User: The target is an IrrE N-terminal-like domain-containing protein from Hoyosella, possibly just one domain of it. The binder is a 94-residue minibinder.

Target sequence: MSEKRAVERRAREVLARLRMPEPWSIDALIGEVSAVMGFEIQVQTVPPEALEDSPCGMTLVCPGQAVLVVAEGSPRWHTELVICHELAHMLLEHQSGEKPPRELLQAWFPSFDPDDVQMMFGRTTFDTREEQEAELLATLIVDQGTAKKSARMLGTFLG

Starting binder: SSLFSIMNEVFKLVLPYEIKKAAEVKKVGPELEKKAYDIIDDVMDVILAFVAKNIDEYSKLPAKDVAKAMAKVAIPLIDKALKKFLDEWKKKNQ

This is the structural model for those sequences.
Amino acid sequence: MSEKRAVERRAREVLARLRMPEPWSIDALIGEVSAVMGFEIQVQTVPPEALEDSPCGMTLVCPGQAVLVVAEGSPRWHTELVICHELAHMLLEHQSGEKPPRELLQAWFPSFDPDDVQMMFGRTTFDTREEQEAELLATLIVDQGTAKKSARMLGTFLG
Amino acid sequence: SSLFSIMNEVFKLVLPYEIKKAAEVKKVGPELEKKAYDIIDDVMDVILAFVAKNIDEYSKLPAKDVAKAMAKVAIPLIDKALKKFLDEWKKKNQ
Repeated sequence: MSEKRAVERRAREVLARLRMPEPWSIDALIGEVSAVMGFEIQVQTVPPEALEDSPCGMTLVCPGQAVLVVAEGSPRWHTELVICHELAHMLLEHQSGEKPPRELLQAWFPSFDPDDVQMMFGRTTFDTREEQEAELLATLIVDQGTAKKSARMLGTFLG
Repeated sequence: SSLFSIMNEVFKLVLPYEIKKAAEVKKVGPELEKKAYDIIDDVMDVILAFVAKNIDEYSKLPAKDVAKAMAKVAIPLIDKALKKFLDEWKKKNQ
């Protein structure tokens, strides 16, 4: 099986286990992934400078929760796609993270107890295949999750 | 091309128009500017969904070529959605 086909099969297998929320929204998707993964998921924004090495977002793993970190000032479509991409890594169970530097936490996440942050993903954490799987899964989530929303919105815009 | 790269190119093409139309709505009522950007974001979400649905085909093309086609769809949708919003707002505020 070609590497491309293996990536597609893996992404579609994971997608099949996900129950798309109806009505679909990014918050509803986060809730479904939280239920599937068994921990709380929240989103926090930071200045873009904090994500210079992690253009597809960052995830902080804490006891009982994950914090998705996205850039402030991004258009909504971009923020949603970044969130879907980080959620895709969680669903695919990509586990190559490292403990974050205390200086980074102090600079950008002062409200967090540094000892509660167990792991960080997104600073060149994942290999090429893992990124291909996550990118494809995020795309499939967007396609499947927004199909009914897009049809309703087109009717509203044109009607 | 990836979904990210295509949507970035769409955004580059549409952004000047978004700013122009939001400013036009703001002149009608400054309190309406946020709603104008919410509506623009809704249209861009529709574009995102459409590109995602067709990614198998579009990923084989240069992102700029796909984006040019998508901008030709996005711009009229933004115009129509904002016009509909303003017409409805004016009726409610007579």

Where is the site?

Expert: It is mostly helical, spanning target P75 to H85 and E135 to F157. Binder helix 1 lies against target W77, H78 and L81, helix 2 runs from target R76 across to D143, and helix 3 reaches toward target F157. All structures here are computed, so every effect on binding is a prediction, not a measurement. Each trial is compared with the template, the best design so far.

User: What does D41->N + V46->L + A49->S do?

Expert: It is inferior by the score, so the start remains the template. Binder N41 hydrogen-bonds to the backbone of target R76 and W77, S49 bonds to target T146 and S150, and L46 trades target M153 for S150. Lost packing elsewhere, on target W77, L81 and V142, may outweigh the new bonds.

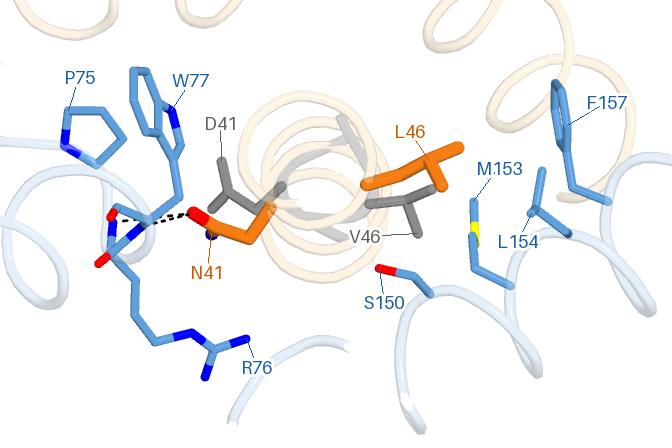
V46->L and D41->N near target R76, W77, S150 and L154, with old side chains gray, new ones orange and target residues blue. Here and below, any dashes link polar atoms that lie close in one sampled model; a bond that most other predictions lack is treated as absent in the text.

User: And F4->M + F11->Y + D56->K?

Expert: Predicted affinity increases, and this becomes the template. Flexible binder M4 keeps target H78 and L81 but leaves V82, while Y11 packs on target P75 and W77 as phenylalanine does. Binder K56 has no lasting contact, and binder K80 gains target L158. No single mutation can be credited.

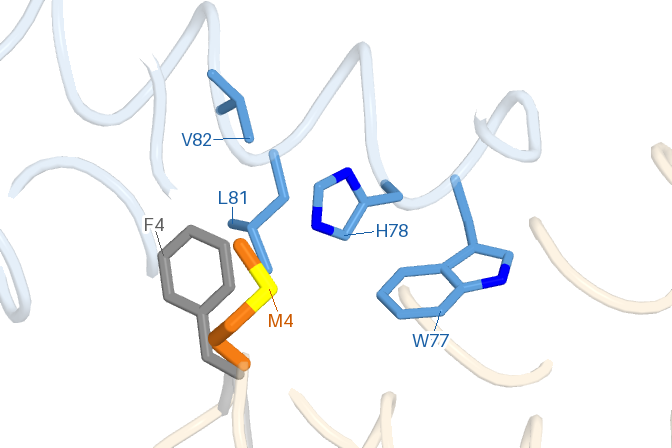
F4->M beside target W77, H78, L81 and V82.

User: What about L3->S + D41->E + D42->E?

Expert: That is expected to hurt badly, and is dropped. Binder S3 hydrogen-bonds to target T139 but gives up leucine's hydrophobic contact with target L81. Binder E41 forms a salt bridge to target R76, while E42 loses its own, along with target F157. Keeping a charge need not preserve its pairing.

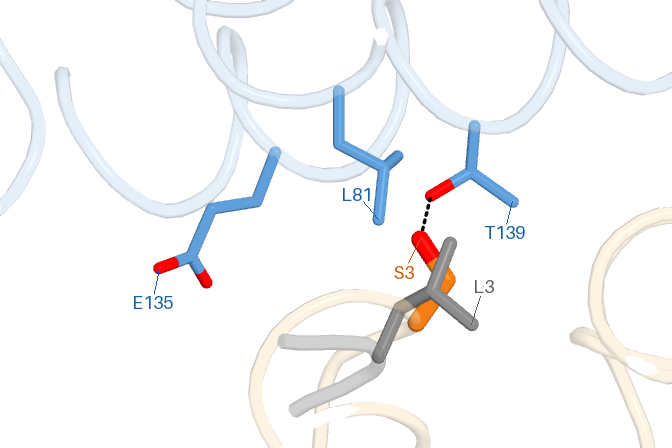
L3->S with target L81, E135 and T139.

User: How does L3->M + M4->I + M7->W fare?

Expert: Predicted affinity decreases sharply, so the template stays. In the template these residues cover target W77, H78, L81 and T139. The mutant has no reliable placement, so crowding by tryptophan is only a guess.

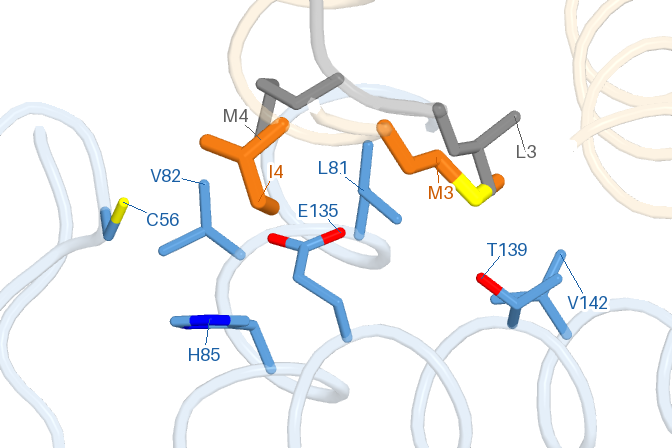
M4->I and L3->M near target L81, V82, H85 and T139.

User: And M7->F + N8->W + M44->I?

Expert: Far inferior by the score, and discarded. The binder's two methionines normally rest on target W77, with its N8 just grazing target W77 and H78. Stiffer side chains may fit poorly here, but the modeled complex is too uncertain to tell.

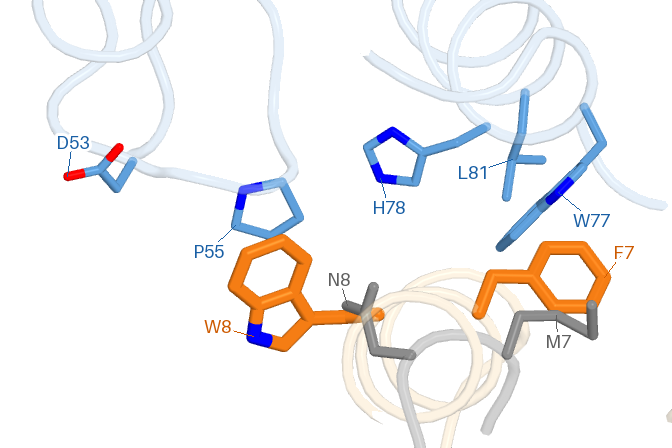
N8->W and M7->F near target W77, H78 and L81.

User: What happens with D42->A + V43->H + D45->L?

Expert: Predicted affinity decreases, and the template holds. Binder H43 keeps target F157, and L45 packs on target R76 and W77. Removing both aspartates ends a possible repulsion from target E80, but also the salt bridges to target R76 and K149, probably the greater cost.

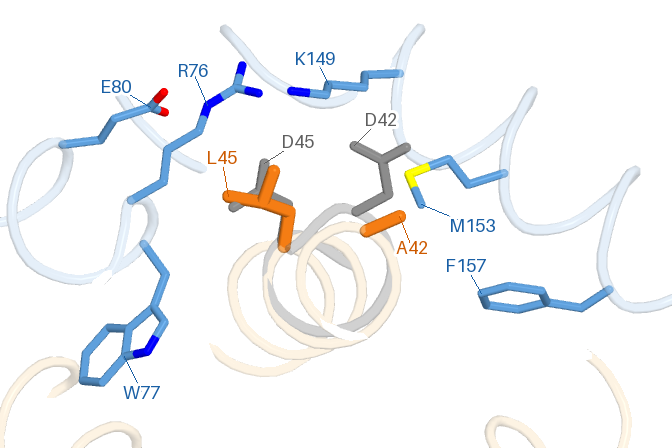
D45->L and D42->A among target R76, W77, E80 and K149.

User: What about M4->K + Y11->F + K80->Y?

Expert: This set is expected to hurt greatly and is not kept. Binder F11 retains target P75 and W77, and Y80 moves from target L158 to F157. Binder K4 swaps target H78 for C56 and brings a charge beside hydrophobic target L81, a plausible penalty.

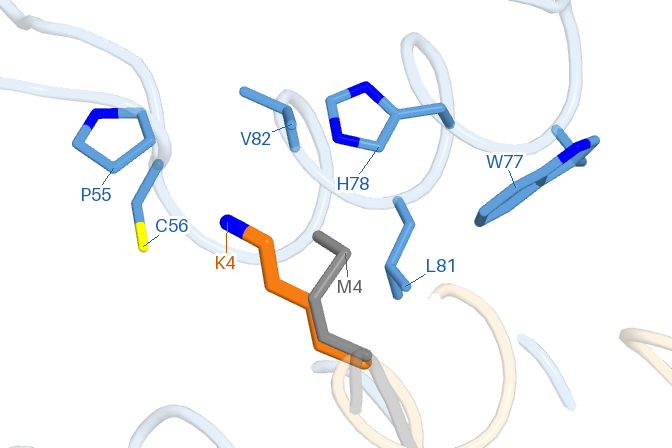
M4->K with target C56, H78, L81 and V82.

User: And M7->L + D45->H + K53->R?

Expert: By the score it is far inferior, leaving the template in place. Binder R53 gains a salt bridge to target D143, and H45 a hydrogen bond to target E80. However, binder L7 leaves target W77 for L81, and positions 42 and 45 lose their salt bridges, which may matter more.

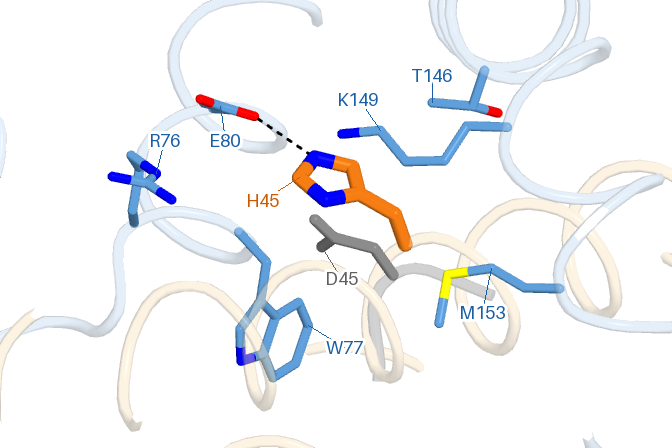
D45->H near target R76, W77, E80 and K149.

User: What does V43->F + L48->F do?

Expert: Predicted affinity is essentially unchanged, so neither mutation is kept. Binder F43 still meets target F157, and F48 adds target L81 to W77 and V142. The rings seem to fit without net benefit.

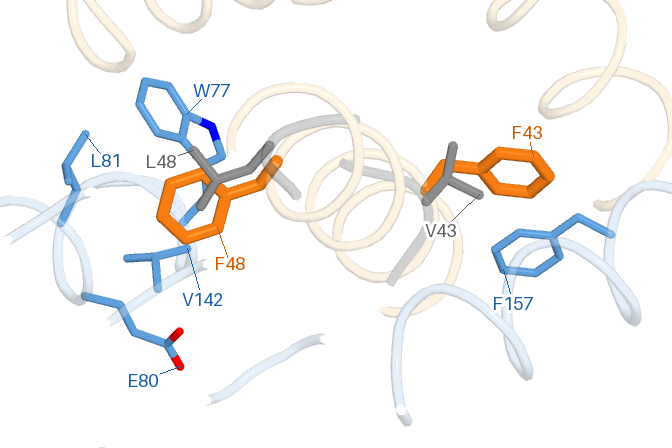
L48->F and V43->F with target W77, L81, V142 and F157.

User: And A49->Q + A81->P?

Expert: It ties the template, which stays. Binder Q49 reaches further than alanine, hydrogen-bonding to target T146 and S150. Binder P81 loses target F157, and binder K84 loses its bond to the backbone of target T156. These effects may cancel.

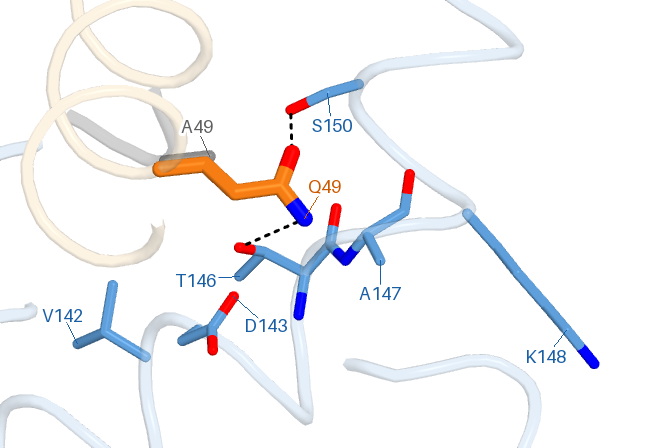
A49->Q beside target T146, A147 and S150.

User: How about L3->F + Y11->N?

Expert: They are expected neither to help nor to hurt, and are left out. Binder F3 keeps target L81, loses T139 and bonds through its backbone to target E135. Binder N11 still touches target P75 and W77, adding H78, so a ring there seems dispensable.

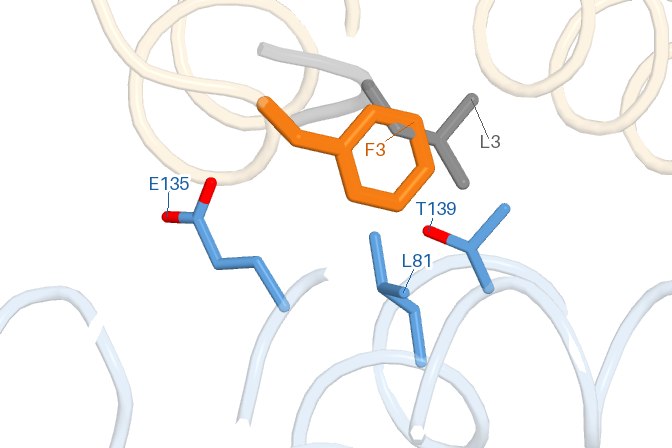
L3->F near target L81, E135 and T139.

User: And N8->D + V46->I + I55->M?

Expert: Level by the score, so nothing carries forward. Binder D8 stays marginal to the interface, and M55 keeps target T139. Binder I46 holds target M153 while exchanging S150 for L154 and F157, apparently an even trade.

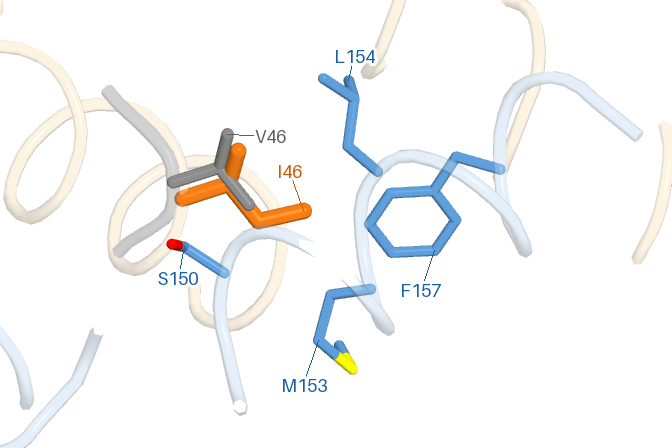
V46->I with target S150, M153, L154 and F157.

User: What about A49->P + A52->L?

Expert: Predicted affinity decreases steeply, and both are dropped. Binder P49, like alanine, only brushes target T146 and S150, but proline may distort helix 2. The larger binder L52 shifts from target V142 to T139, which binder I55 no longer touches.

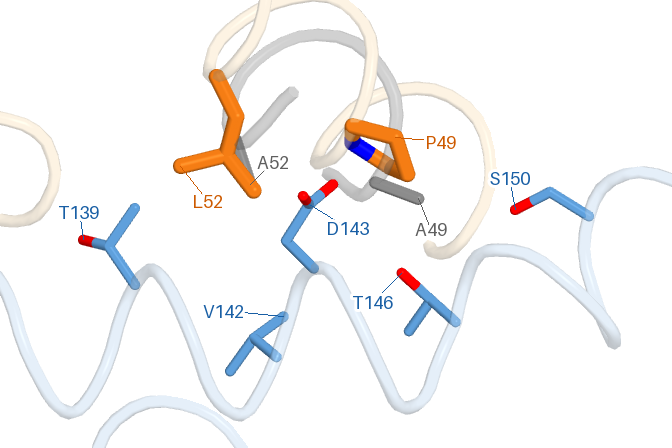
A52->L and A49->P near target T139, V142, D143 and T146.

User: And M44->Y + D45->N + I55->L?

Expert: Predicted affinity holds about steady, as does the template. Binder Y44 and L55 keep target W77 and T139, respectively. Binder N45 loses the salt bridges to target R76 and K149, but also the nearby like charge of target E80. Binder D38 now pairs with target R76, perhaps compensating.

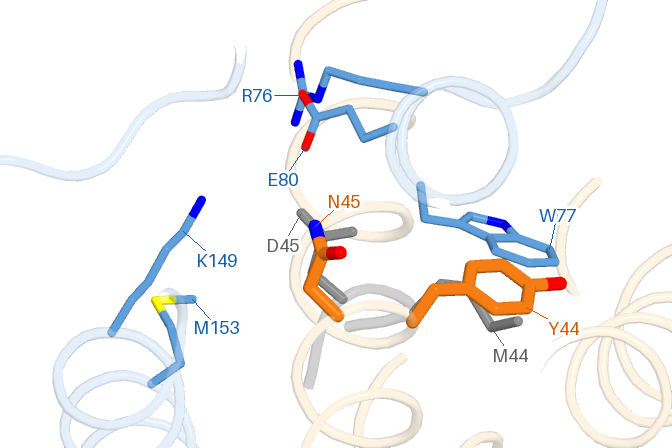
D45->N and M44->Y with target R76, W77, E80 and K149.

User: How does D45->Y + V46->A + K53->V compare?

Expert: It is inferior by the score and is set aside. Binder Y45 packs on target W77 and T146 and hydrogen-bonds to target E80, but forfeits the salt bridges. The smaller binder A46 loses target M153, while position 53 remains peripheral. Either loss could contribute.

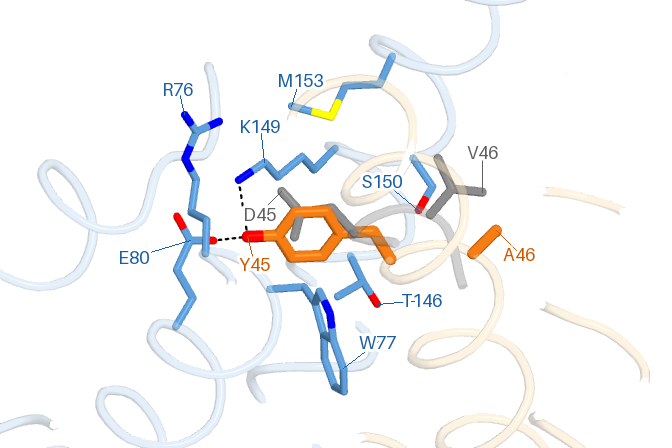
D45->Y and V46->A near target R76, E80, K149 and M153.

User: What does L48->T + A49->G do?

Expert: It is expected to help, and becomes the template. Binder T48 only skims target W77 and V142, where leucine packs, and G49 makes little contact. Meanwhile binder L3 gains target V142, M4 gains target H85 and M7 gains target L81. Smaller residues on helix 2 may let helix 1 settle against the target.

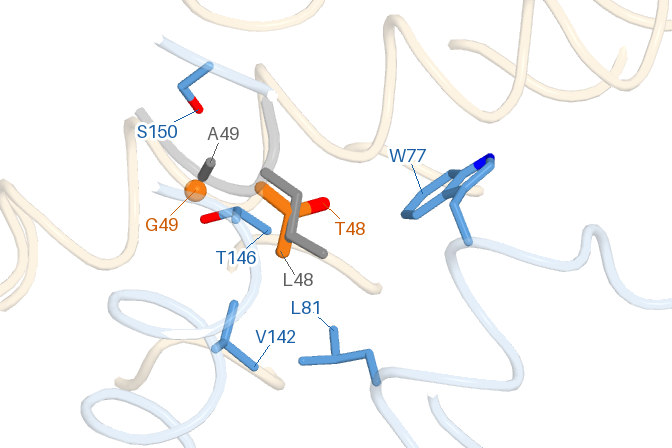
L48->T and A49->G with target W77, L81, V142 and T146.

User: And D41->N + F50->E?

Expert: Predicted affinity stays much the same, so they are not adopted. Binder N41 replaces a salt bridge to target R76 with hydrogen bonds to the backbone of target R76 and W77. Binder position 50 has no stable contact either way.

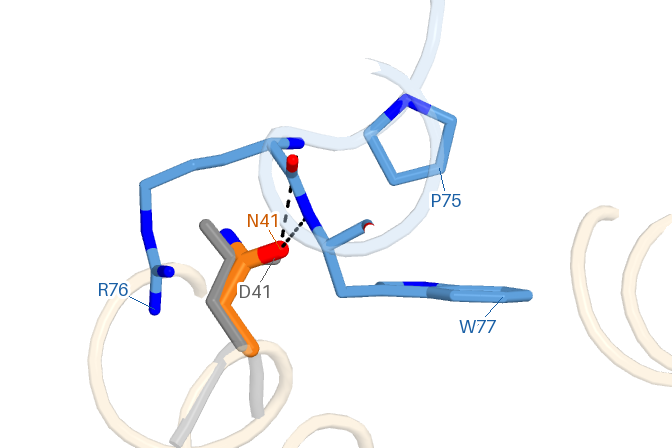
D41->N beside target P75, R76 and W77.

User: What about G29->A + D41->N?

Expert: It matches the template by the score and does not replace it. Binder position 29, in a loop, makes no sustained contact. Binder N41 again trades the salt bridge for backbone bonds, suggesting the two arrangements are comparable.

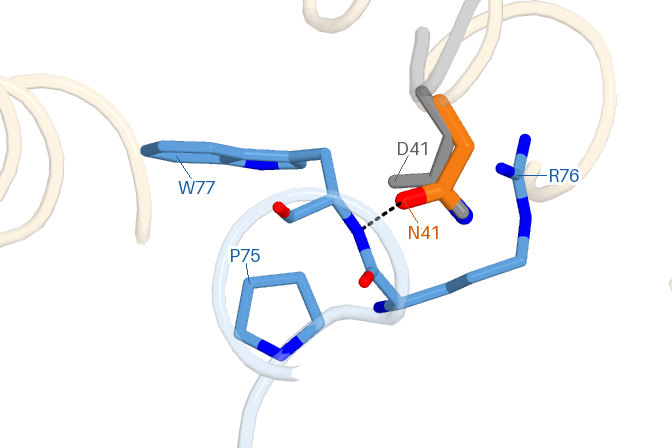
D41->N with target P75, R76 and W77.

User: Which design is best overall?

Expert: The one carrying F4->M + F11->Y + L48->T + A49->G + D56->K. It is far superior to the start by the score, and its interface is confidently predicted.

Final binder: SSLMSIMNEVYKLVLPYEIKKAAEVKKVGPELEKKAYDIIDDVMDVITGFVAKNIKEYSKLPAKDVAKAMAKVAIPLIDKALKKFLDEWKKKNQ

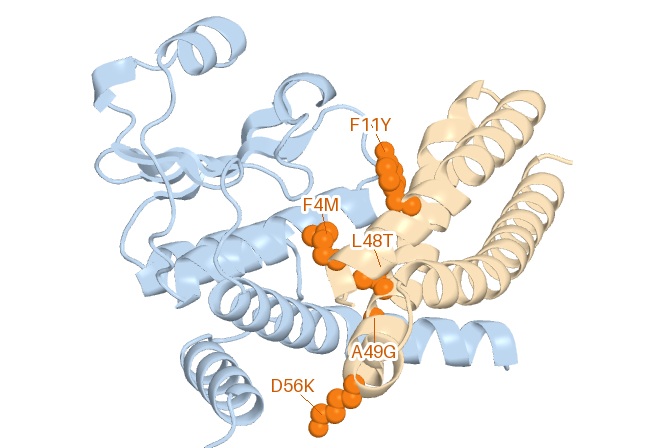
The final complex, with the target pale blue, the binder pale orange and side chains that differ from the start as orange spheres.

User: So what does this target want from a binder?

Expert: The predictions favor hydrophobic cover for target W77, L81 and V142: leucine or phenylalanine at binder position 3, and methionine at 4, 7 and 44, though 44 tolerates tyrosine. They favor aspartates at binder 42 and 45, facing target R76 and K149, with asparagine tolerated at 41 and, in one combination, 45. Threonine and glycine together suit binder 48 and 49, alanine suits 52, and valine or isoleucine at 46 covers target M153. Binder Y11 lies on target P75 and W77, and helix 3 rests on target F157.

The predictions argue against replacing binder M7, serine at 3, lysine at 4, losing the salt bridge at 42, bulky residues at 45, and proline at 49 with leucine at 52. These cautions all come from combined mutations, so individual blame remains an inference.